# Tuning a nanobody against an RCK domain, side chain by side chain

A methionine sits at the very start of this target's chain, its long, greasy side chain at the opening of a β-strand. It belongs to an RCK N-terminal domain-containing protein from Chloroflexota, for which a nanobody was modified by scripted changes, each round building on the current lead. Nothing here was measured: the structures were predicted, and the effect of each change was inferred from the modelled interface.

Target sequence: MRVWVIGADQRGSEVLRQLKKNENIDVFVTDSKERPRAVSDGVINKVDQVEVVTPVNVNTLARRIRPDLIIIDPAADQRNLGRVTGGPTFAASLTTEIANASEYPCVVL

Starting nanobody: QVQLVESGGGLVQAGGSLRLSCAASGFTEDILFMAWYRQAPGKEREWVAAITLQLENIKYADSVKGRFTISRDNAKNTVYLQMNSLKPEDTAVYYCYVFAFEFYWGQGTQVTVSA

The predicted pose of the binder on its target:
Amino acid sequence: MRVWVIGADQRGSEVLRQLKKNENIDVFVTDSKERPRAVSDGVINKVDQVEVVTPVNVNTLARRIRPDLIIIDPAADQRNLGRVTGGPTFAASLTTEIANASEYPCVVL
Amino acid sequence: QVQLVESGGGLVQAGGSLRLSCAASGFTEDILFMAWYRQAPGKEREWVAAITLQLENIKYADSVKGRFTISRDNAKNTVYLQMNSLKPEDTAVYYCYVFAFEFYWGQGTQVTVSA
């Protein structure tokens, strides 16, 4: 089973700790930063790709990654979407837009 | 204790229908995702249909679109897979997967579609 984790901040790091316990789960991690919290906390050594994921590129990336499930950390997306950080409802809607645009199953943490 | 119980598998002729169910119990975390995966003999396990509970978002693999329908009842911890227009290629063990910050799956239910 292949899982794509978008964003490796607080919630993403918690999920990554659980996923790495299961050898049957192959994890692909993207974050807009090289050293998100999961890397700085030692949960993973590095992200698989430094990438800003958006509703426009999510499917192109997913076709290459071939995930069975996409897991989105909303905190990482909010900092890196570049539009609004003062409107948390609007920022949460942007991660929802990624999930809605995806051809693959998505969970927002 | 977490339990996933799949049922509804069986033997059916091509063109027939089956309804699978997956009852989930014992979860202390919120269930975020429920899905059906299948594994045919000598093949890798493949994704079939999924529902994400936050958005009520439903997705299907291309091979089953228009033939299979995933749904959830009002108890919200039971998911169904209605399989119509079954083909011999649908022959597999069908597994229910649940994500609640960890992955859980059941023992599977056998579906056999004869010509």

Residues are numbered sequentially along each chain, without an antibody numbering scheme. In the starting model, the binder's CDR3 loop lay across target Met1 and nearby strand and helix residues. CDR1 and CDR2 met the target's last strand and the stretch leading into it.

## Round 1: L32V+F99L

Binder Leu32, in CDR1, rested on target Val107, while Phe99, in CDR3, reached target Val15, Leu69 and Ile71. The variant was predicted to be less able to bind. Val32 only grazed Val107, and Leu99 traded the ring's partners for Val107 alone. The smaller side chains probably left this hydrophobic surface underfilled.

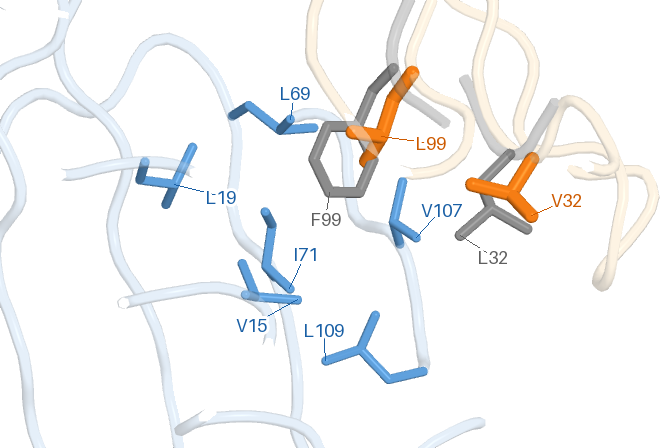
F99L and L32V near target Val15, Leu69, Ile71 and Val107, with old side chains gray, new ones orange and target residues blue. In every panel, a dashed line is a polar contact in that particular model; only those that persist from model to model count as bonds in the text.

## Round 2: F33L+F103P

Binder Phe33, in CDR1, covered target Leu69, Pro105 and Val107. Phe103, in CDR3, nestled among target Met1, Val3, Leu19, Ile25 and Leu69. Predicted affinity decreased relative to the current lead. Leu33 kept just Val107 and Pro103 just Ile25, suggesting that proline's short ring could not fill the hollow.

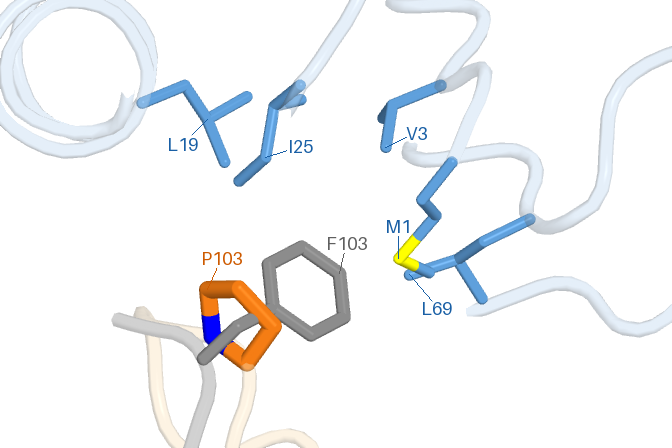
F103P beside target Met1, Val3, Leu19, Ile25 and Leu69.

## Round 3: N57Y+F103Y

Binder Asn57, in CDR2, brushed target Ala99 and Asn100, and Phe103 occupied the Met1 hollow. Modelled binding was far worse than the lead's. No reliable complex emerged. Burying a tyrosine hydroxyl among hydrocarbons may have been costly, though the changes were not separated.

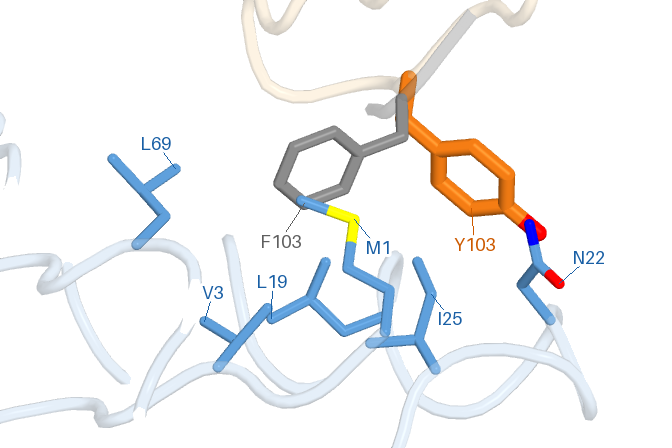
F103Y laid onto the earlier design's pose, near target Met1, Leu19, Asn22 and Ile25.

## Round 4: F33M+K59Q+F103A

Alongside binder Phe33 and Phe103, this round changed CDR2's Lys59, which hydrogen-bonded to the target's Ser102 backbone and leaned on its Tyr104 and Pro105. The combination was likely a large setback. The binder could not be placed with confidence, perhaps because it lost both rings and a charged hydrogen-bond donor at once.

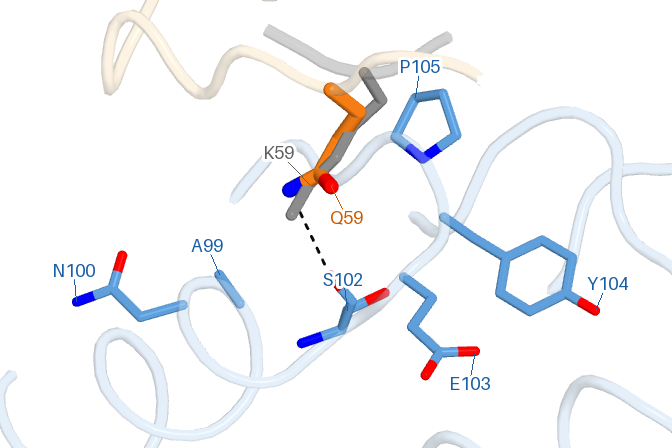
K59Q beside the target stretch from Ala99 to Pro105.

## Round 5: L32F+F103A

Binder Leu32 touched target Val107, and Phe103 filled the Met1 hollow. The variant was expected to be much less able to bind, and its pose was again uncertain. Alanine would leave the hollow nearly empty, although a bulkier residue 32 may also have mattered.

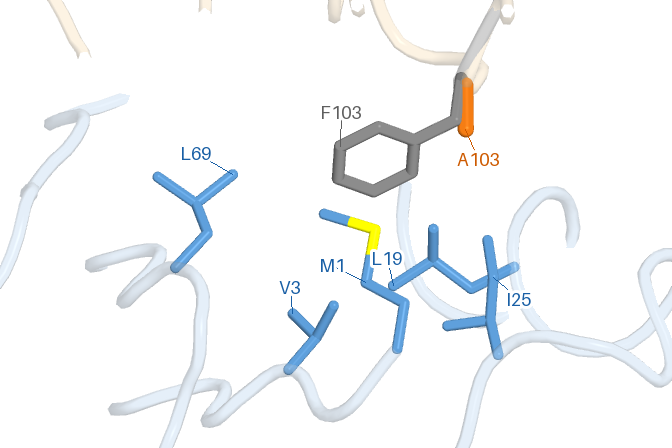
F103A laid onto the earlier design's pose, among target Met1, Val3, Leu19, Ile25 and Leu69.

## Round 6: F33L

Here the binder's ring over target Leu69, Pro105 and Val107 was replaced by itself. Predicted affinity increased, making this the current lead. Leu33 retained only Val107, but binder Lys59 gained a hydrogen bond to the target's Asn100 backbone. The smaller residue may have let the binder settle better, which also points to F103P as the liability in round 2.

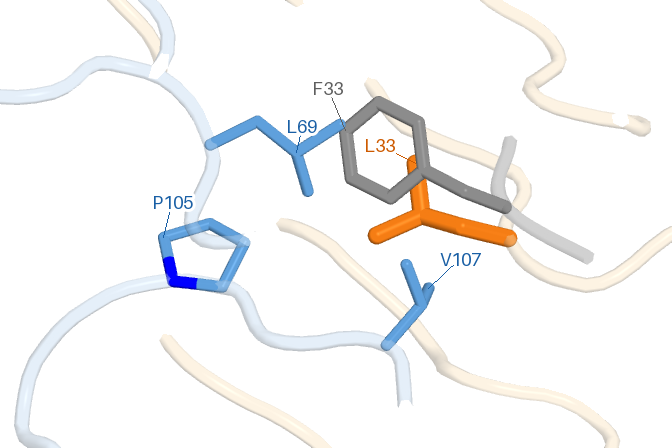
F33L next to target Leu69, Pro105 and Val107.

## Round 7: F99W+F101L

In the binder's CDR3, Phe99 now sat on target Leu69, Ile71 and Val107, and Phe101 on target Leu109. Computed binding was on par with the lead's, so the lead stayed. Trp99 additionally reached target Val15 and Leu19, whereas Leu101 found no lasting partner. Gain and loss may have cancelled.

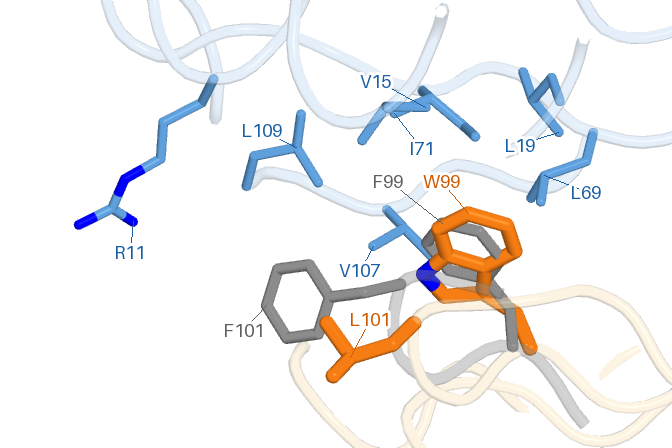
F99W and F101L near target Val15, Leu19, Leu69, Ile71, Val107 and Leu109.

## Round 8: L55K+F103M

Binder Leu55, in CDR2, skimmed target Thr96, Ala99 and Asn100, while Phe103 held the hollow. The pair was likely a major setback. Lys55 made no stable contact, and binder Met103 kept target Met1, Val3 and Ile25 but missed Leu19 and Leu69. Framework Tyr37 also lost target Met1 and Asp68, hinting at wider loosening.

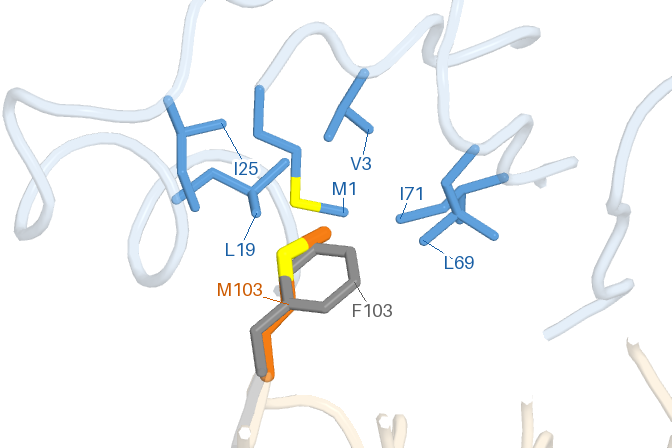
F103M among target Met1, Val3, Leu19, Ile25 and Leu69.

## Round 9: T52S+L55I

Both binder residues made only glancing CDR2 contacts, Thr52 with target Cys106 and Val107, and Leu55 around target Ala99. The variant was predicted to be better able to bind and became the lead. Ser52 hydrogen-bonded to the Cys106 backbone, and Ile55 settled against target Val108. Together they seemed to fit the last strand more closely.

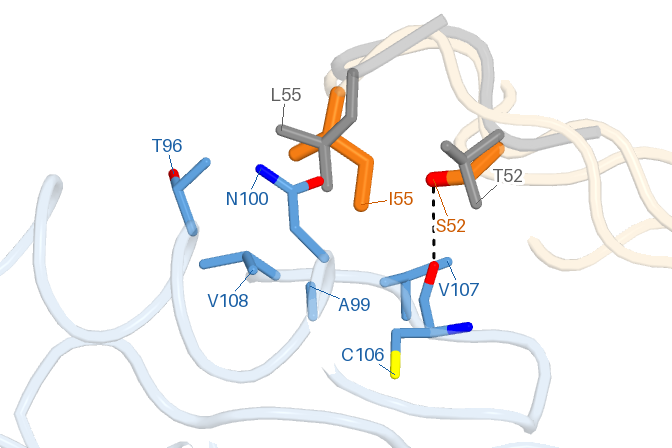
L55I and T52S near target Ala99, Cys106, Val107 and Val108.

## Round 10: S52D+F99L+F103Y

Binder Ser52 held that backbone bond, while Phe99 and Phe103 covered the hydrophobic surface around target Leu69. Predicted affinity fell sharply, and no dependable pose remained. Aspartate would put a charge against the strand, but the other changes had already appeared in weaker variants, so blame was unclear.

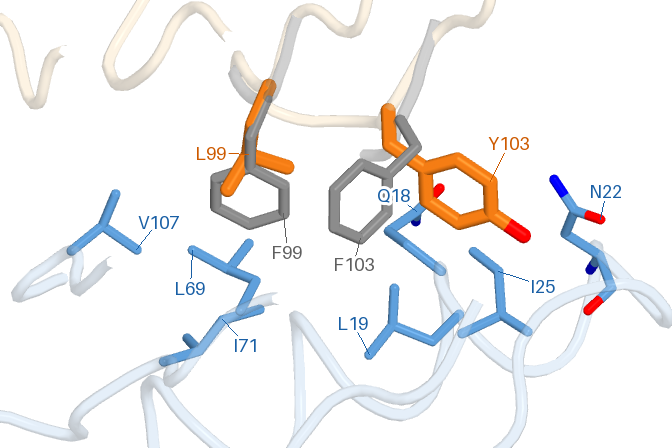
F103Y and F99L laid onto the earlier design's pose, near target Leu19, Ile25, Leu69 and Val107.

## Round 11: L33Q+A50W+S52F

Binder Leu33, Ala50 and Ser52 met target Val107, Pro105 and Cys106, respectively. Modelled binding was far worse than the lead's, without a trustworthy complex. Large rings in place of small CDR2 residues could have crowded the strand, and glutamine is a polar partner for valine.

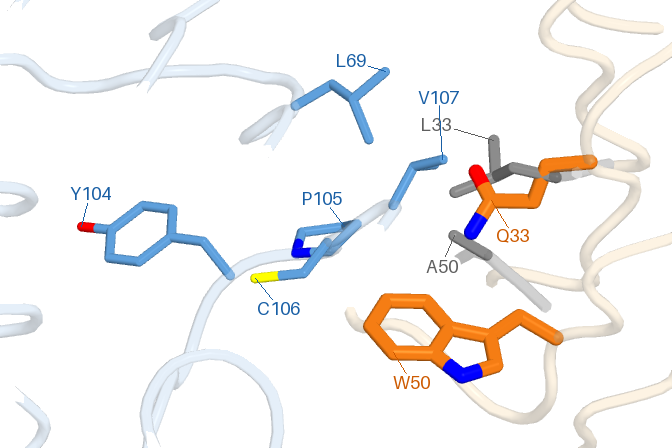
L33Q and A50W beside target Leu69 and Tyr104 through Val107.

## Round 12: S52F+N57T

Binder Ser52 and Asn57 hydrogen-bonded to the target's Cys106 backbone and Asn100, respectively. This was likely another large step back, and the pose was unresolved. Phenylalanine cannot make serine's side-chain bond and may simply not have fitted, though Thr57's share was unknown.

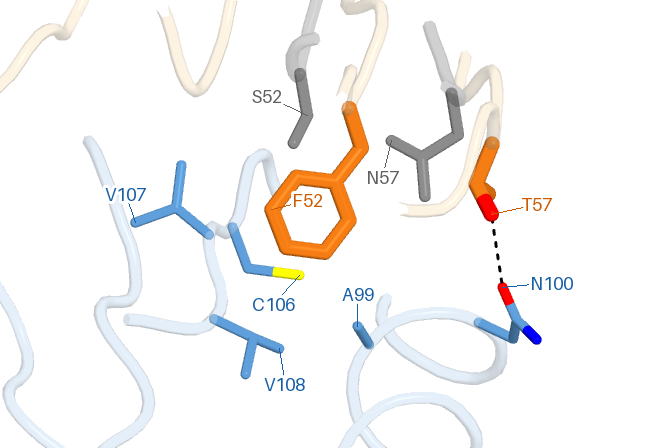
S52F and N57T near target Ala99, Asn100 and Cys106.

## Round 13: F101N+F103L

Binder Phe101 lay on target Leu109, and Phe103 remained in the Met1 hollow. The variant was expected to bind better and took over as lead. Asn101 only brushed target Gln18, while Leu103 kept target Met1, Ile25 and Leu69. Binder Leu33 gained target Leu69 and Pro105, and framework Arg45 reached Met1, though Ser52's hydrogen bond disappeared. Shedding the rings may have allowed the binder to reseat.

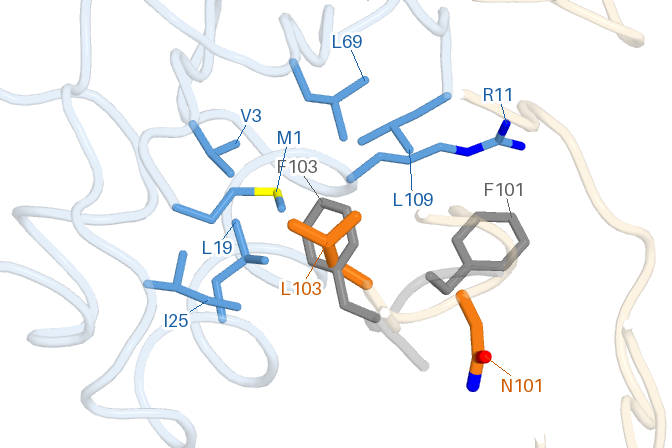
F103L and F101N near target Met1, Ile25, Leu69 and Leu109.

## Round 14: L32V+F99I+E102T

Binder Leu32 touched target Val107, Phe99 spanned target Val15, Leu69, Ile71, Val107 and Leu109, and CDR3's Glu102 leaned on target Gln18. Predicted affinity dropped steeply. Val32 kept its partner, but Ile99 held only Leu69 and Val107, and Thr102 disengaged. As in round 1, a broad ring at 99 seemed hard to replace, although both rounds included L32V.

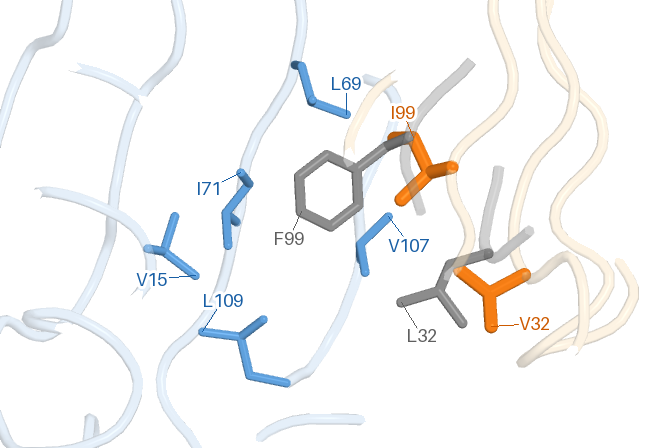
F99I and L32V beside target Val15, Leu69, Ile71, Val107 and Leu109.

## Round 15: N57L+N101L+E102N

Binder Asn57 hydrogen-bonded to target Asn100, while Asn101 grazed target Gln18 and Glu102 rested against it. Computed binding was better than the lead's, and all three changes were carried forward. Leu57 met target Ala99, Leu101 lay along the target helix at Glu14, Val15 and Gln18, and Asn102 kept Gln18. Binder Ser52 regained its bond, and Arg45 formed a salt bridge with target Asp68. Added nonpolar contact plausibly helped, but no single change could be credited.

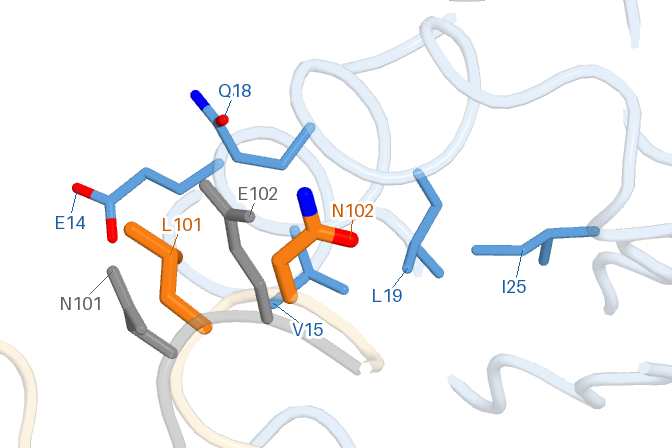
N101L and E102N beside target Glu14, Val15 and Gln18.

## Round 16: S52V

Only binder Ser52, bonded to the target's Cys106 backbone, was changed. The swap was likely a severe setback. Val52 merely skimmed target Cys106 and Val107, while binder Ile55 and Leu57 lost target Val108 and Ala99. Since similarly sized threonine had been tolerated earlier, the missing hydroxyl probably mattered as well as the bulk.

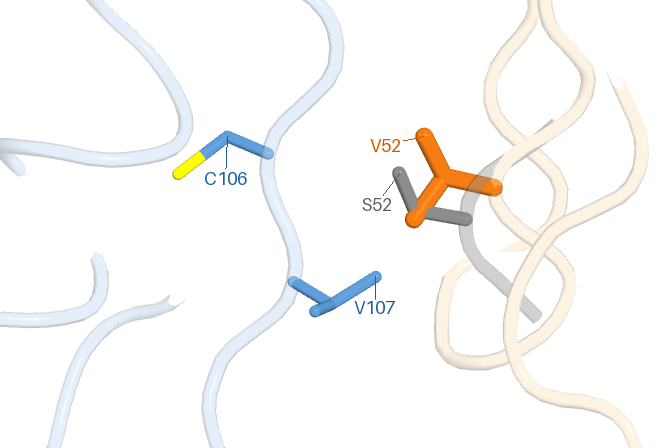
S52V next to target Cys106 and Val107.

## Round 17: L57Y+Y97I+N102S

Binder Leu57 touched target Ala99, and Asn102 touched target Gln18. CDR3's Tyr97 rested on target Met1 and hydrogen-bonded to the target's Asp68 backbone. The variant was predicted to be less able to bind. Tyr57 kept Ala99 and bonded to the target's Cys106 backbone, while Ser52 lost that bond. Ile97 kept only Met1, and binder Ser102 made just faint contacts. The new interactions apparently did not repay the losses.

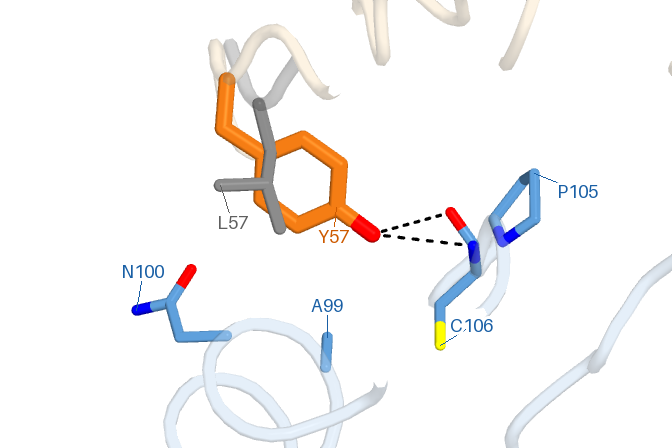
L57Y near target Ala99, Asn100, Pro105 and Cys106.

## Round 18: L57M+L101F

Binder Leu57 sat on target Ala99, and Leu101 on target Glu14, Val15 and Gln18. Predicted affinity was about maintained, and the lead stood. Met57 reached target Asn100 as well as Ala99, while Phe101 left the helix for target Leu109. Both positions seemed to accept alternative hydrophobic side chains.

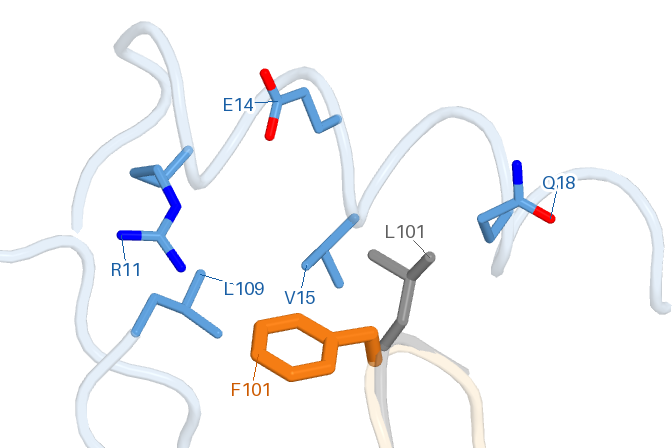
L101F near target Glu14, Val15, Gln18 and Leu109.

## Round 19: S52M+Y97H

Binder Ser52 and Tyr97 bonded to the target backbone at Cys106 and Asp68, respectively, with Tyr97 also against Met1. Modelled binding was far worse than the lead's. Met52 touched Cys106 without the bond, and His97 only grazed target Leu69. Binder Tyr37 and Arg45 also left Met1. Giving up both polar anchors probably contributed.

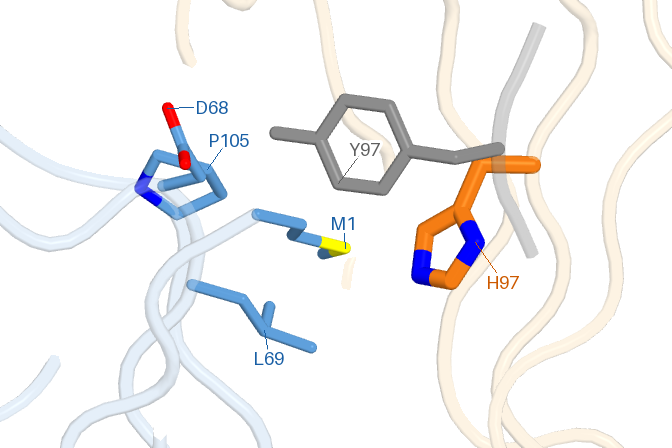
Y97H near target Met1, Asp68, Leu69 and Pro105.

## The final design

The best design came from round 15 and carried F33L+T52S+L55I+N57L+F101L+E102N+F103L relative to the start. It was predicted to bind far better than the starting nanobody, with a confidently modelled interface.

Final nanobody: QVQLVESGGGLVQAGGSLRLSCAASGFTEDILLMAWYRQAPGKEREWVAAISLQIELIKYADSVKGRFTISRDNAKNTVYLQMNSLKPEDTAVYYCYVFALNLYWGQGTQVTVSA

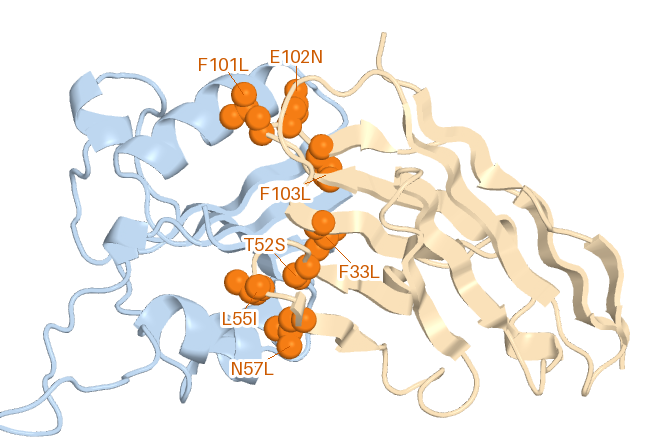
The whole final complex, with the target pale blue, the binder pale orange and side chains that differ from the start as orange spheres.

## What this target wants from a binder

The predictions favored hydrophobic cover from target Met1 across Leu69 to Val107. At binder position 99, that meant a large aromatic: phenylalanine, or possibly tryptophan. Position 103 suited leucine or phenylalanine. Variants with alanine, proline, methionine or tyrosine there fared worse, though always alongside other changes. Leucine was preferred to phenylalanine at 33, and either worked at 101.

Along the target's last strand, the models favored a small hydroxyl-bearing residue at binder position 52, with serine bonding to the Cys106 backbone. Valine there was enough to sharply weaken predicted binding, and bulky or charged replacements appeared only in much weaker variants. The best design kept Ala50 small and placed aliphatic residues at 55 and 57.

Polar anchors surrounded that core: binder Lys59 against the backbone of target Ala99, Asn100 and Ser102, Tyr97 against the Asp68 backbone, and framework Glu44 and Arg45 in salt bridges with target Arg66 and Asp68. The predictions favored keeping those links, and avoiding both a smaller residue at 99 and crowding at 52.